Mutating a minibinder against a bacterial MmcQ/YjbR family protein

The starting design is a helical minibinder of 72 residues, modelled against strands and loops of a bacterial MmcQ/YjbR family DNA-binding protein. All structures and outcomes here come from computation, not from experiment.

Target sequence: MNINDLKNYCLNKKGVYIDFPFDDRTITFKIGSKMFALSDIKTGEEKNLKVNLKCNPELAMDLRNIYEGVIPGWHMNKKHWNSVFLNSDIPINEIFKMIDHSYELVFKSLKKSEKAKIEV

Starting design: QLPPLSPEEEARIQARADEMLPEFREVYRSLKRDGIGMSLPGAIMYYVAQQPEVADGEEMGHLKEAILRRLQ

In silico complex, binder last:
Amino acid sequence: MNINDLKNYCLNKKGVYIDFPFDDRTITFKIGSKMFALSDIKTGEEKNLKVNLKCNPELAMDLRNIYEGVIPGWHMNKKHWNSVFLNSDIPINEIFKMIDHSYELVFKSLKKSEKAKIEV
Amino acid sequence: QLPPLSPEEEARIQARADEMLPEFREVYRSLKRDGIGMSLPGAIMYYVAQQPEVADGEEMGHLKEAILRRLQ
């Protein structure tokens, strides 16, 4: 799985857009005013390519115990964010479920006016 | 341009910025240590945007400004 595969999966979700709000290398996938996924587009090696995803704290700990490719969020709030390595021991369908979970958490946290603009 | 805050909202923003500042300093130090060339304002937004209790982009902007002022 490469950065273009990640972009394509995220952009197919309703209301998703790309932004670079922090620097020119951190691609961020957002709905409304909030991000649900972010990645470094200038990763030197594909084996180190990862996406940071929001996660329910109890599930986040479980996933870290199941998969070597799931670690506490790199430079992030470690309770609510995981780093998920795209080319690791994680089946691709499980990576998609983790992306979906992050999207749903962030969608549920949006203000009603922001939710109304997104057709789910 | 951020809309003005009520006195109650302002007090909450300032209190949260005080609470966030030590952890932000640790995050910023680790970003720099690992060669991630985020600017100071960019790193503040990076930190604030990941916090669970931030309501929207306007609150993020107010927190960014409050934290940035404490570092200048």

The binder's second helix sets Met45, Tyr46 and Ala49 around target Phe22, while its Gln50 reaches target His75, Met76, Asn77 and Trp81. The first helix also meets target His75. Farther along, the binder's backbone hydrogen-bonds to target Ser33 and Lys34, and its Asp56 pairs with target Lys111. Every mutation below is in the binder.

1. The first mutant changes tyrosine 46 to phenylalanine. The tyrosine lies against target Phe22, Leu38 and His75 and hydrogen-bonds to the target backbone at Trp74 and His75. The predicted consequence is strengthened binding, and this becomes the running best. Phe46 loses the hydrogen bonds, keeps the packing and adds target Met76, suggesting that this largely nonpolar site suits a ring without a hydroxyl.

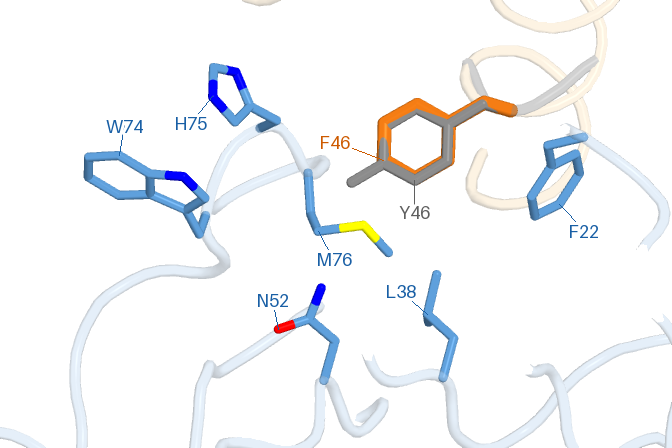
Tyrosine 46 (gray) to phenylalanine (orange), with target residues including Phe22, Leu38, His75 and Met76 in blue. In every panel, a dashed line is a polar contact in that particular model; the discussion ignores those that don't recur across predictions.

2. Next comes alanine 49 to glutamate, in the second helix, where the methyl group touches target Phe22 and Met35. There is reason to expect much weaker binding, and alanine stays. No reliable complex emerges, possibly because burying a charge against these nonpolar side chains is costly.

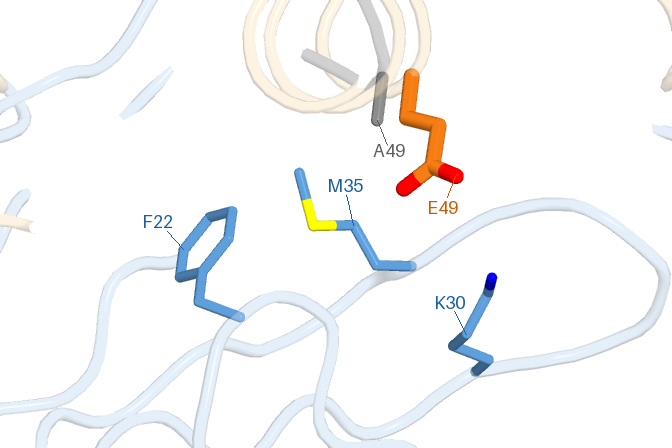
Alanine 49 to glutamate, with target Phe22, Lys30 and Met35.

3. This mutant combines methionine 38 to asparagine, alanine 49 to leucine and glutamine 51 to lysine. Loop residue Met38 rests on target Phe22 and Asp23, Ala49 meets target Phe22 and Met35, and Gln51, in another loop, hydrogen-bonds to target Asn77. The predicted call is sharply reduced binding, so none is kept. The binder's placement becomes uncertain, and no single mutation can be blamed.

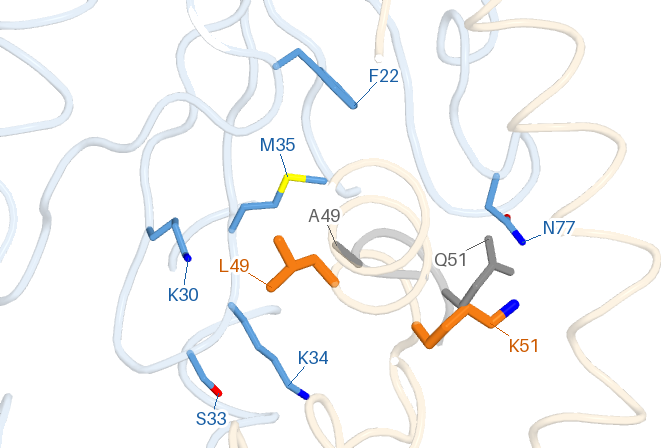
Alanine 49 to leucine and glutamine 51 to lysine, with target Phe22, Met35 and Asn77.

4. Aspartate 56 to glutamate lengthens the loop side chain that lies along target Lys111 and forms a salt bridge with it. Carrying glutamate, the design is predicted to bind far more weakly than the running best, and it is dropped. It finds no convincing fit. Since the charge is unchanged, the reach or geometry of aspartate may matter.

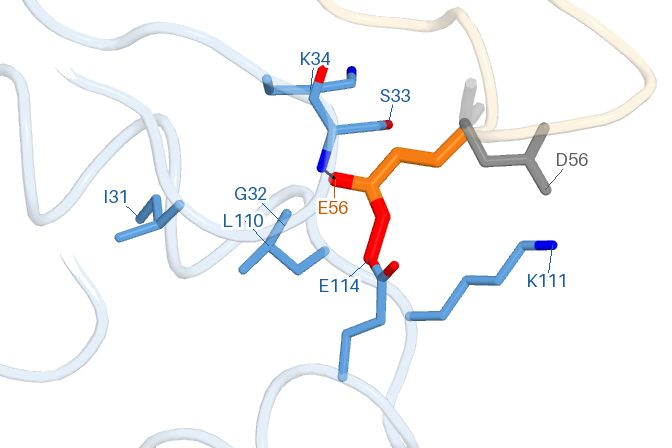
Aspartate 56 to glutamate, with target Ser33, Lys34, Lys111 and Glu114.

5. In the first helix, serine 30 to histidine replaces a residue that hydrogen-bonds to target His75. The computed consequence is stronger binding, and His30 joins Phe46 in the running best. The histidine only grazes target His75, so the contacts do not explain the gain.

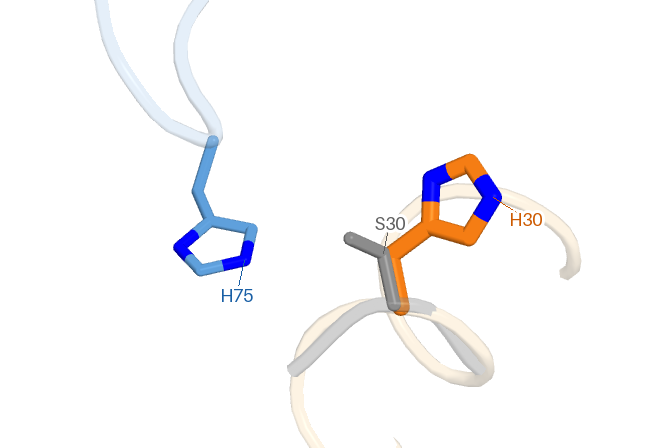
Serine 30 to histidine, with target His75.

6. Alanine 49 to methionine puts a long, flexible side chain where the methyl group meets target Phe22 and Met35. Binding can be expected to be much weaker, and the mutant is set aside. The complex is poorly defined. Methionine suits nonpolar neighbours, but its bulk may be hard to fit among the binder's present side chains.

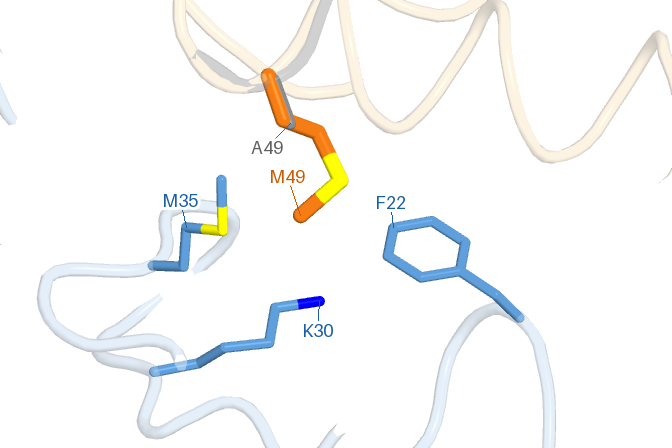
Alanine 49 to methionine, with target Phe22, Lys30 and Met35.

7. One helical turn away, methionine 45 to leucine alters another contact with target Phe22. The prediction calls this a large reduction in binding, so Met45 stays. No dependable arrangement appears. Leucine is branched and less flexible, and may pack poorly with its current neighbours.

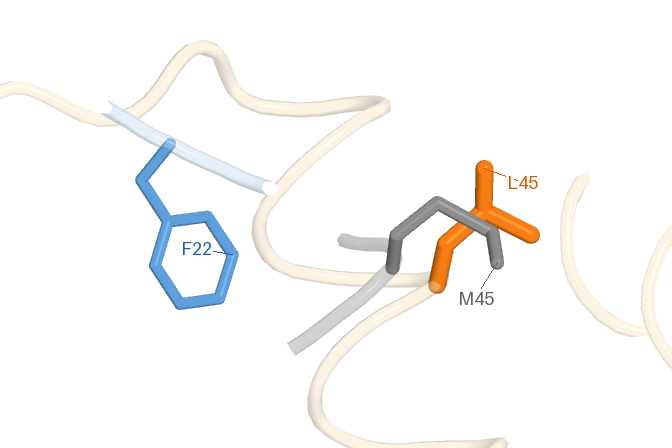
Methionine 45 to leucine, with target Phe22.

8. Aspartate 56 to leucine makes the salt-bridge partner of target Lys111 nonpolar. With leucine, the design is expected to be a far weaker binder than the running best and is discarded. Its position on the target is unresolved, plausibly because leucine cannot pair with the lysine's charge.

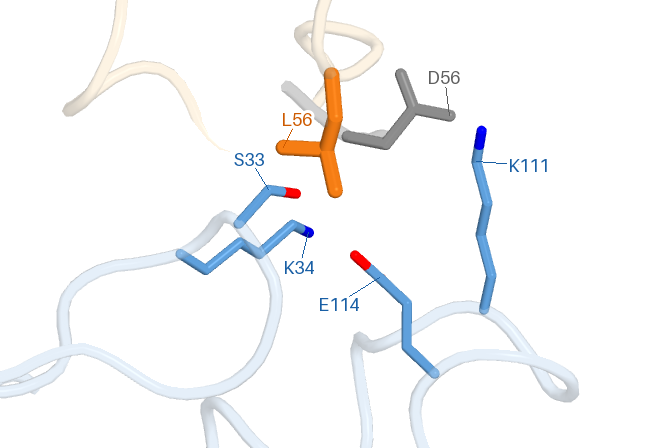
Aspartate 56 to leucine, with target Ser33, Lys34 and Lys111.

9. Aspartate 56 to asparagine keeps roughly the same shape beside target Lys111 but removes the charge. The predicted result is greatly weakened binding, and aspartate remains. Again no trustworthy complex forms. Taken with glutamate and leucine, this suggests that the position needs both a negative charge and a short side chain.

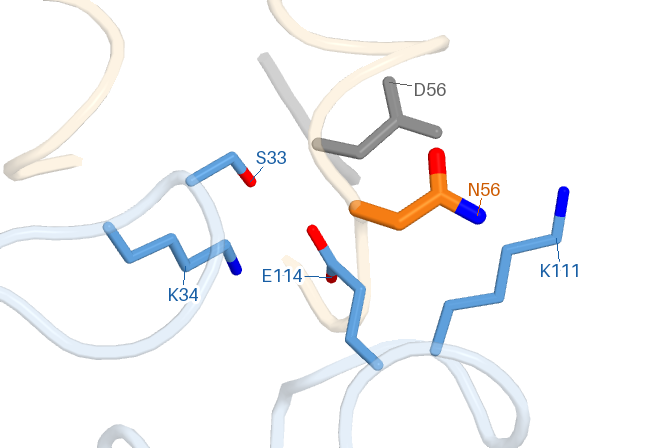
Aspartate 56 to asparagine, with target Ser33, Lys34 and Lys111.

10. This mutant joins histidine 30 to glycine, aspartate 34 to glutamine and methionine 38 to histidine. Binder His30 brushes target His75, binder Asp34 packs against and hydrogen-bonds to it, and binder Met38 covers target Phe22 and Asp23. There are grounds to expect much weaker binding, and the set is dropped. No clear binding mode remains. Glycine may loosen the first helix, but the effects cannot be separated.

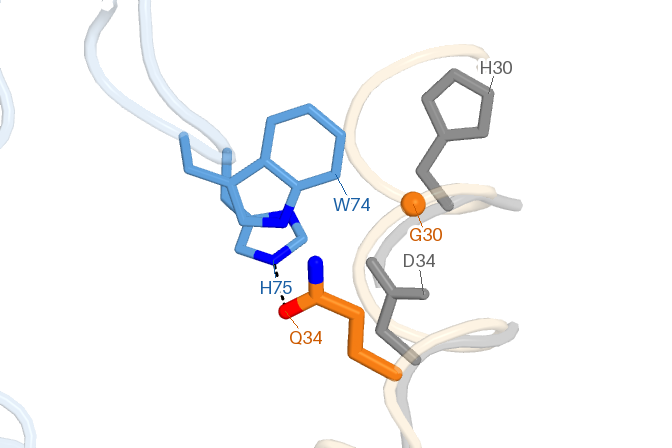
Aspartate 34 to glutamine and histidine 30 to glycine, with target Trp74 and His75.

11. Glutamine 50 to leucine changes a second-helix residue that rests on target Met76 and Trp81. Its side chain hydrogen-bonds to the backbone of target Asn77, and its own backbone to target Trp81. The computed verdict is severely reduced binding, so Gln50 stays. The mutant cannot be placed reliably, perhaps because leucine lacks the hydrogen-bonding amide.

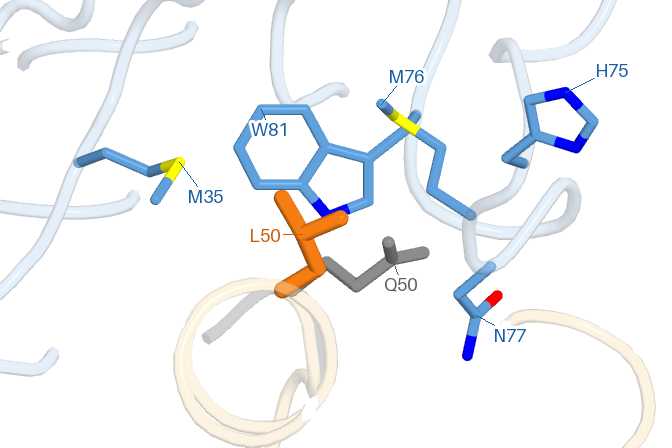
Glutamine 50 to leucine, with target Met76, Asn77 and Trp81.

12. Alanine 49 to lysine brings a positive charge to the contact with target Phe22 and Met35. Bearing lysine, the design is predicted to bind much less well than the running best and is not kept. As with glutamate, no settled complex results, which suggests that this patch disfavors either charge.

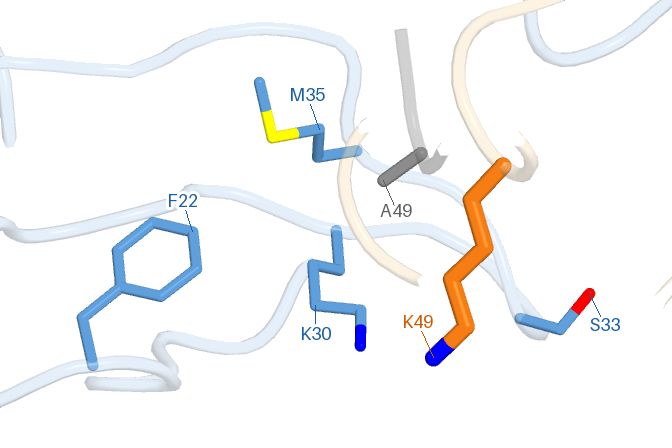
Alanine 49 to lysine, with target Phe22, Lys30 and Met35.

13. Isoleucine 36 to valine trims a loop residue that leans on target Trp74 and His75. The modelled consequence is roughly preserved binding, and the running best is unchanged. Valine only skims those residues, so close packing here seems to contribute little.

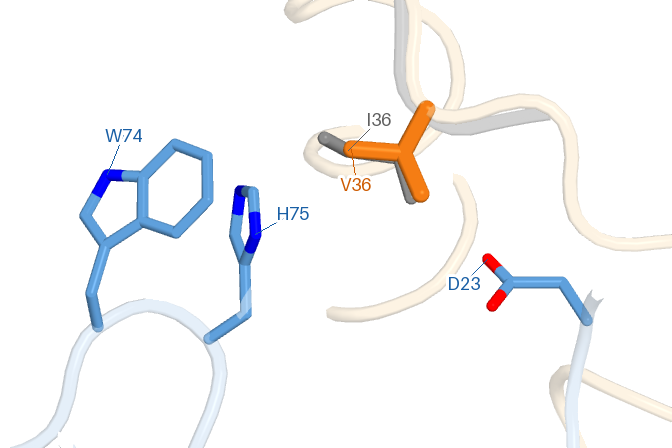
Isoleucine 36 to valine, with target Asp23, Trp74 and His75.

14. Methionine 45 to leucine and alanine 49 to methionine now come with methionine 60 to glutamine. Binder Met45 touches target Phe22, binder Ala49 touches target Phe22 and Met35, and Met60, in the third helix, lightly contacts target Ser33 and Lys34. There is reason to expect stronger binding, and all three are carried forward. Leu45 and Met49 keep their predecessors' partners, while Gln60 hydrogen-bonds to the backbone of target Ser33. The first two each fare badly alone, so context matters. They may accommodate each other, or Gln60 may compensate, but no mutant separates these explanations.

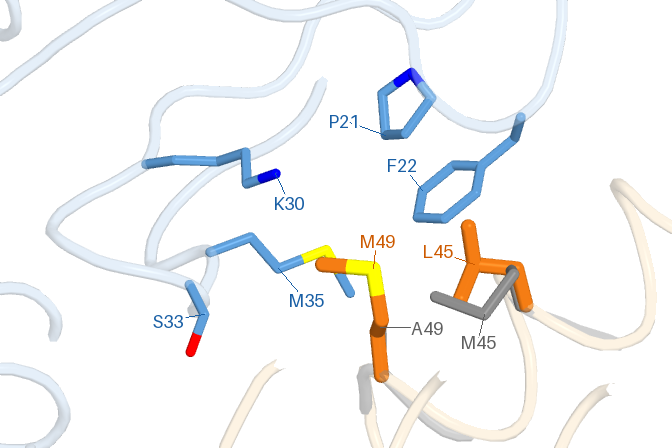
Alanine 49 to methionine and methionine 45 to leucine, with target Pro21, Phe22 and Met35.

15. This mutant combines leucine 31 to valine, leucine 45 to isoleucine and glutamine 60 to threonine. The old residues contact target His75, Phe22 and the Ser33 backbone, respectively. Carrying these, the design is expected to bind far more weakly than the running best, which stands. No credible fit is found. All three new residues branch at the beta carbon, which helices tend to disfavor, though their individual effects are unknown.

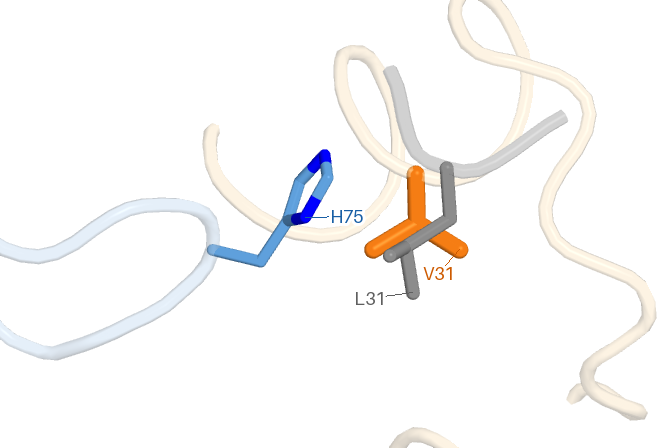
Leucine 31 to valine, with target His75.

16. Isoleucine 36 to serine puts a small polar residue in the loop, where isoleucine now rests on target His75. The predicted call is enhanced binding, and the mutation is kept. Ser36 makes no lasting target contact, and binder Gln51 loses its hydrogen bond to target Asn77. The contacts leave the gain unexplained, although serine may suit the loop better.

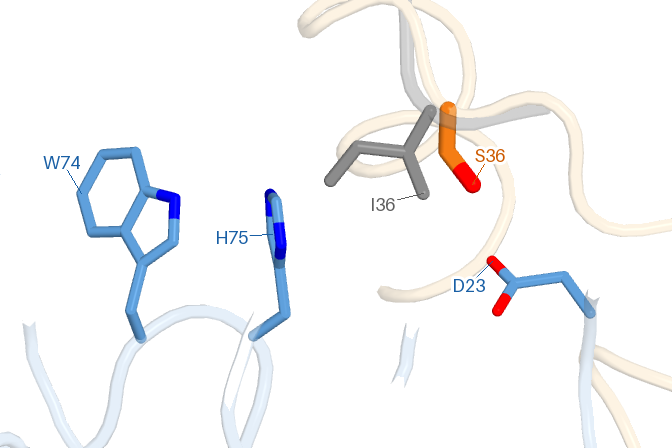
Isoleucine 36 to serine, with target Asp23, Trp74 and His75.

This last mutant is the overall best, predicted to bind far better than the starting design and with a confidently modelled interface. It carries His30, Ser36, Leu45, Phe46, Met49 and Gln60.

Final design: QLPPLSPEEEARIQARADEMLPEFREVYRHLKRDGSGMSLPGAILFYVMQQPEVADGEEQGHLKEAILRRLQ

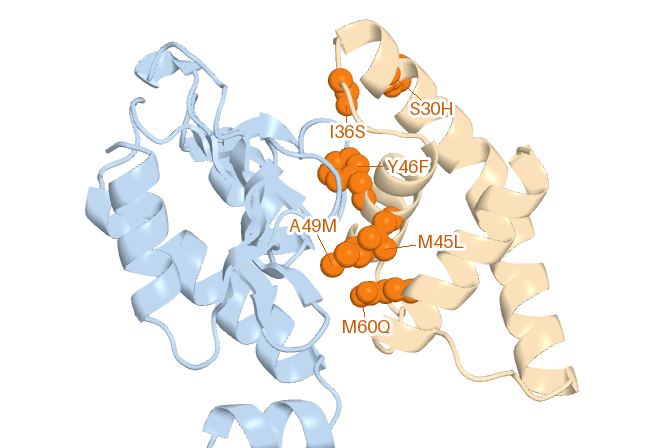
The final complex, with the target pale blue, the binder pale orange and the side chains that differ from the start as orange spheres.

Against this target, the predictions favor a nonpolar cluster around target Phe22, supplied by binder Met38, Leu45, Phe46 and Met49. Phenylalanine is preferred to tyrosine at position 46, and Leu45 and Met49 are favored only when introduced together with Gln60. Around that cluster, the binder's Leu31 and Asp34 hold target His75, its Gln50 and Gln60 offer amides to the target backbone, and its short, acidic Asp56 pairs with target Lys111. At the binder's margins, His30 and Ser36 are favored despite little or no contact.

The predictions argue against a charge at binder position 49, a longer or uncharged residue at 56, leucine at 50, and beta-branched residues placed together at 31, 45 and 60. They also favor judging positions 45 and 49 in combination with others, since a mutation that fares badly alone can belong to a better design.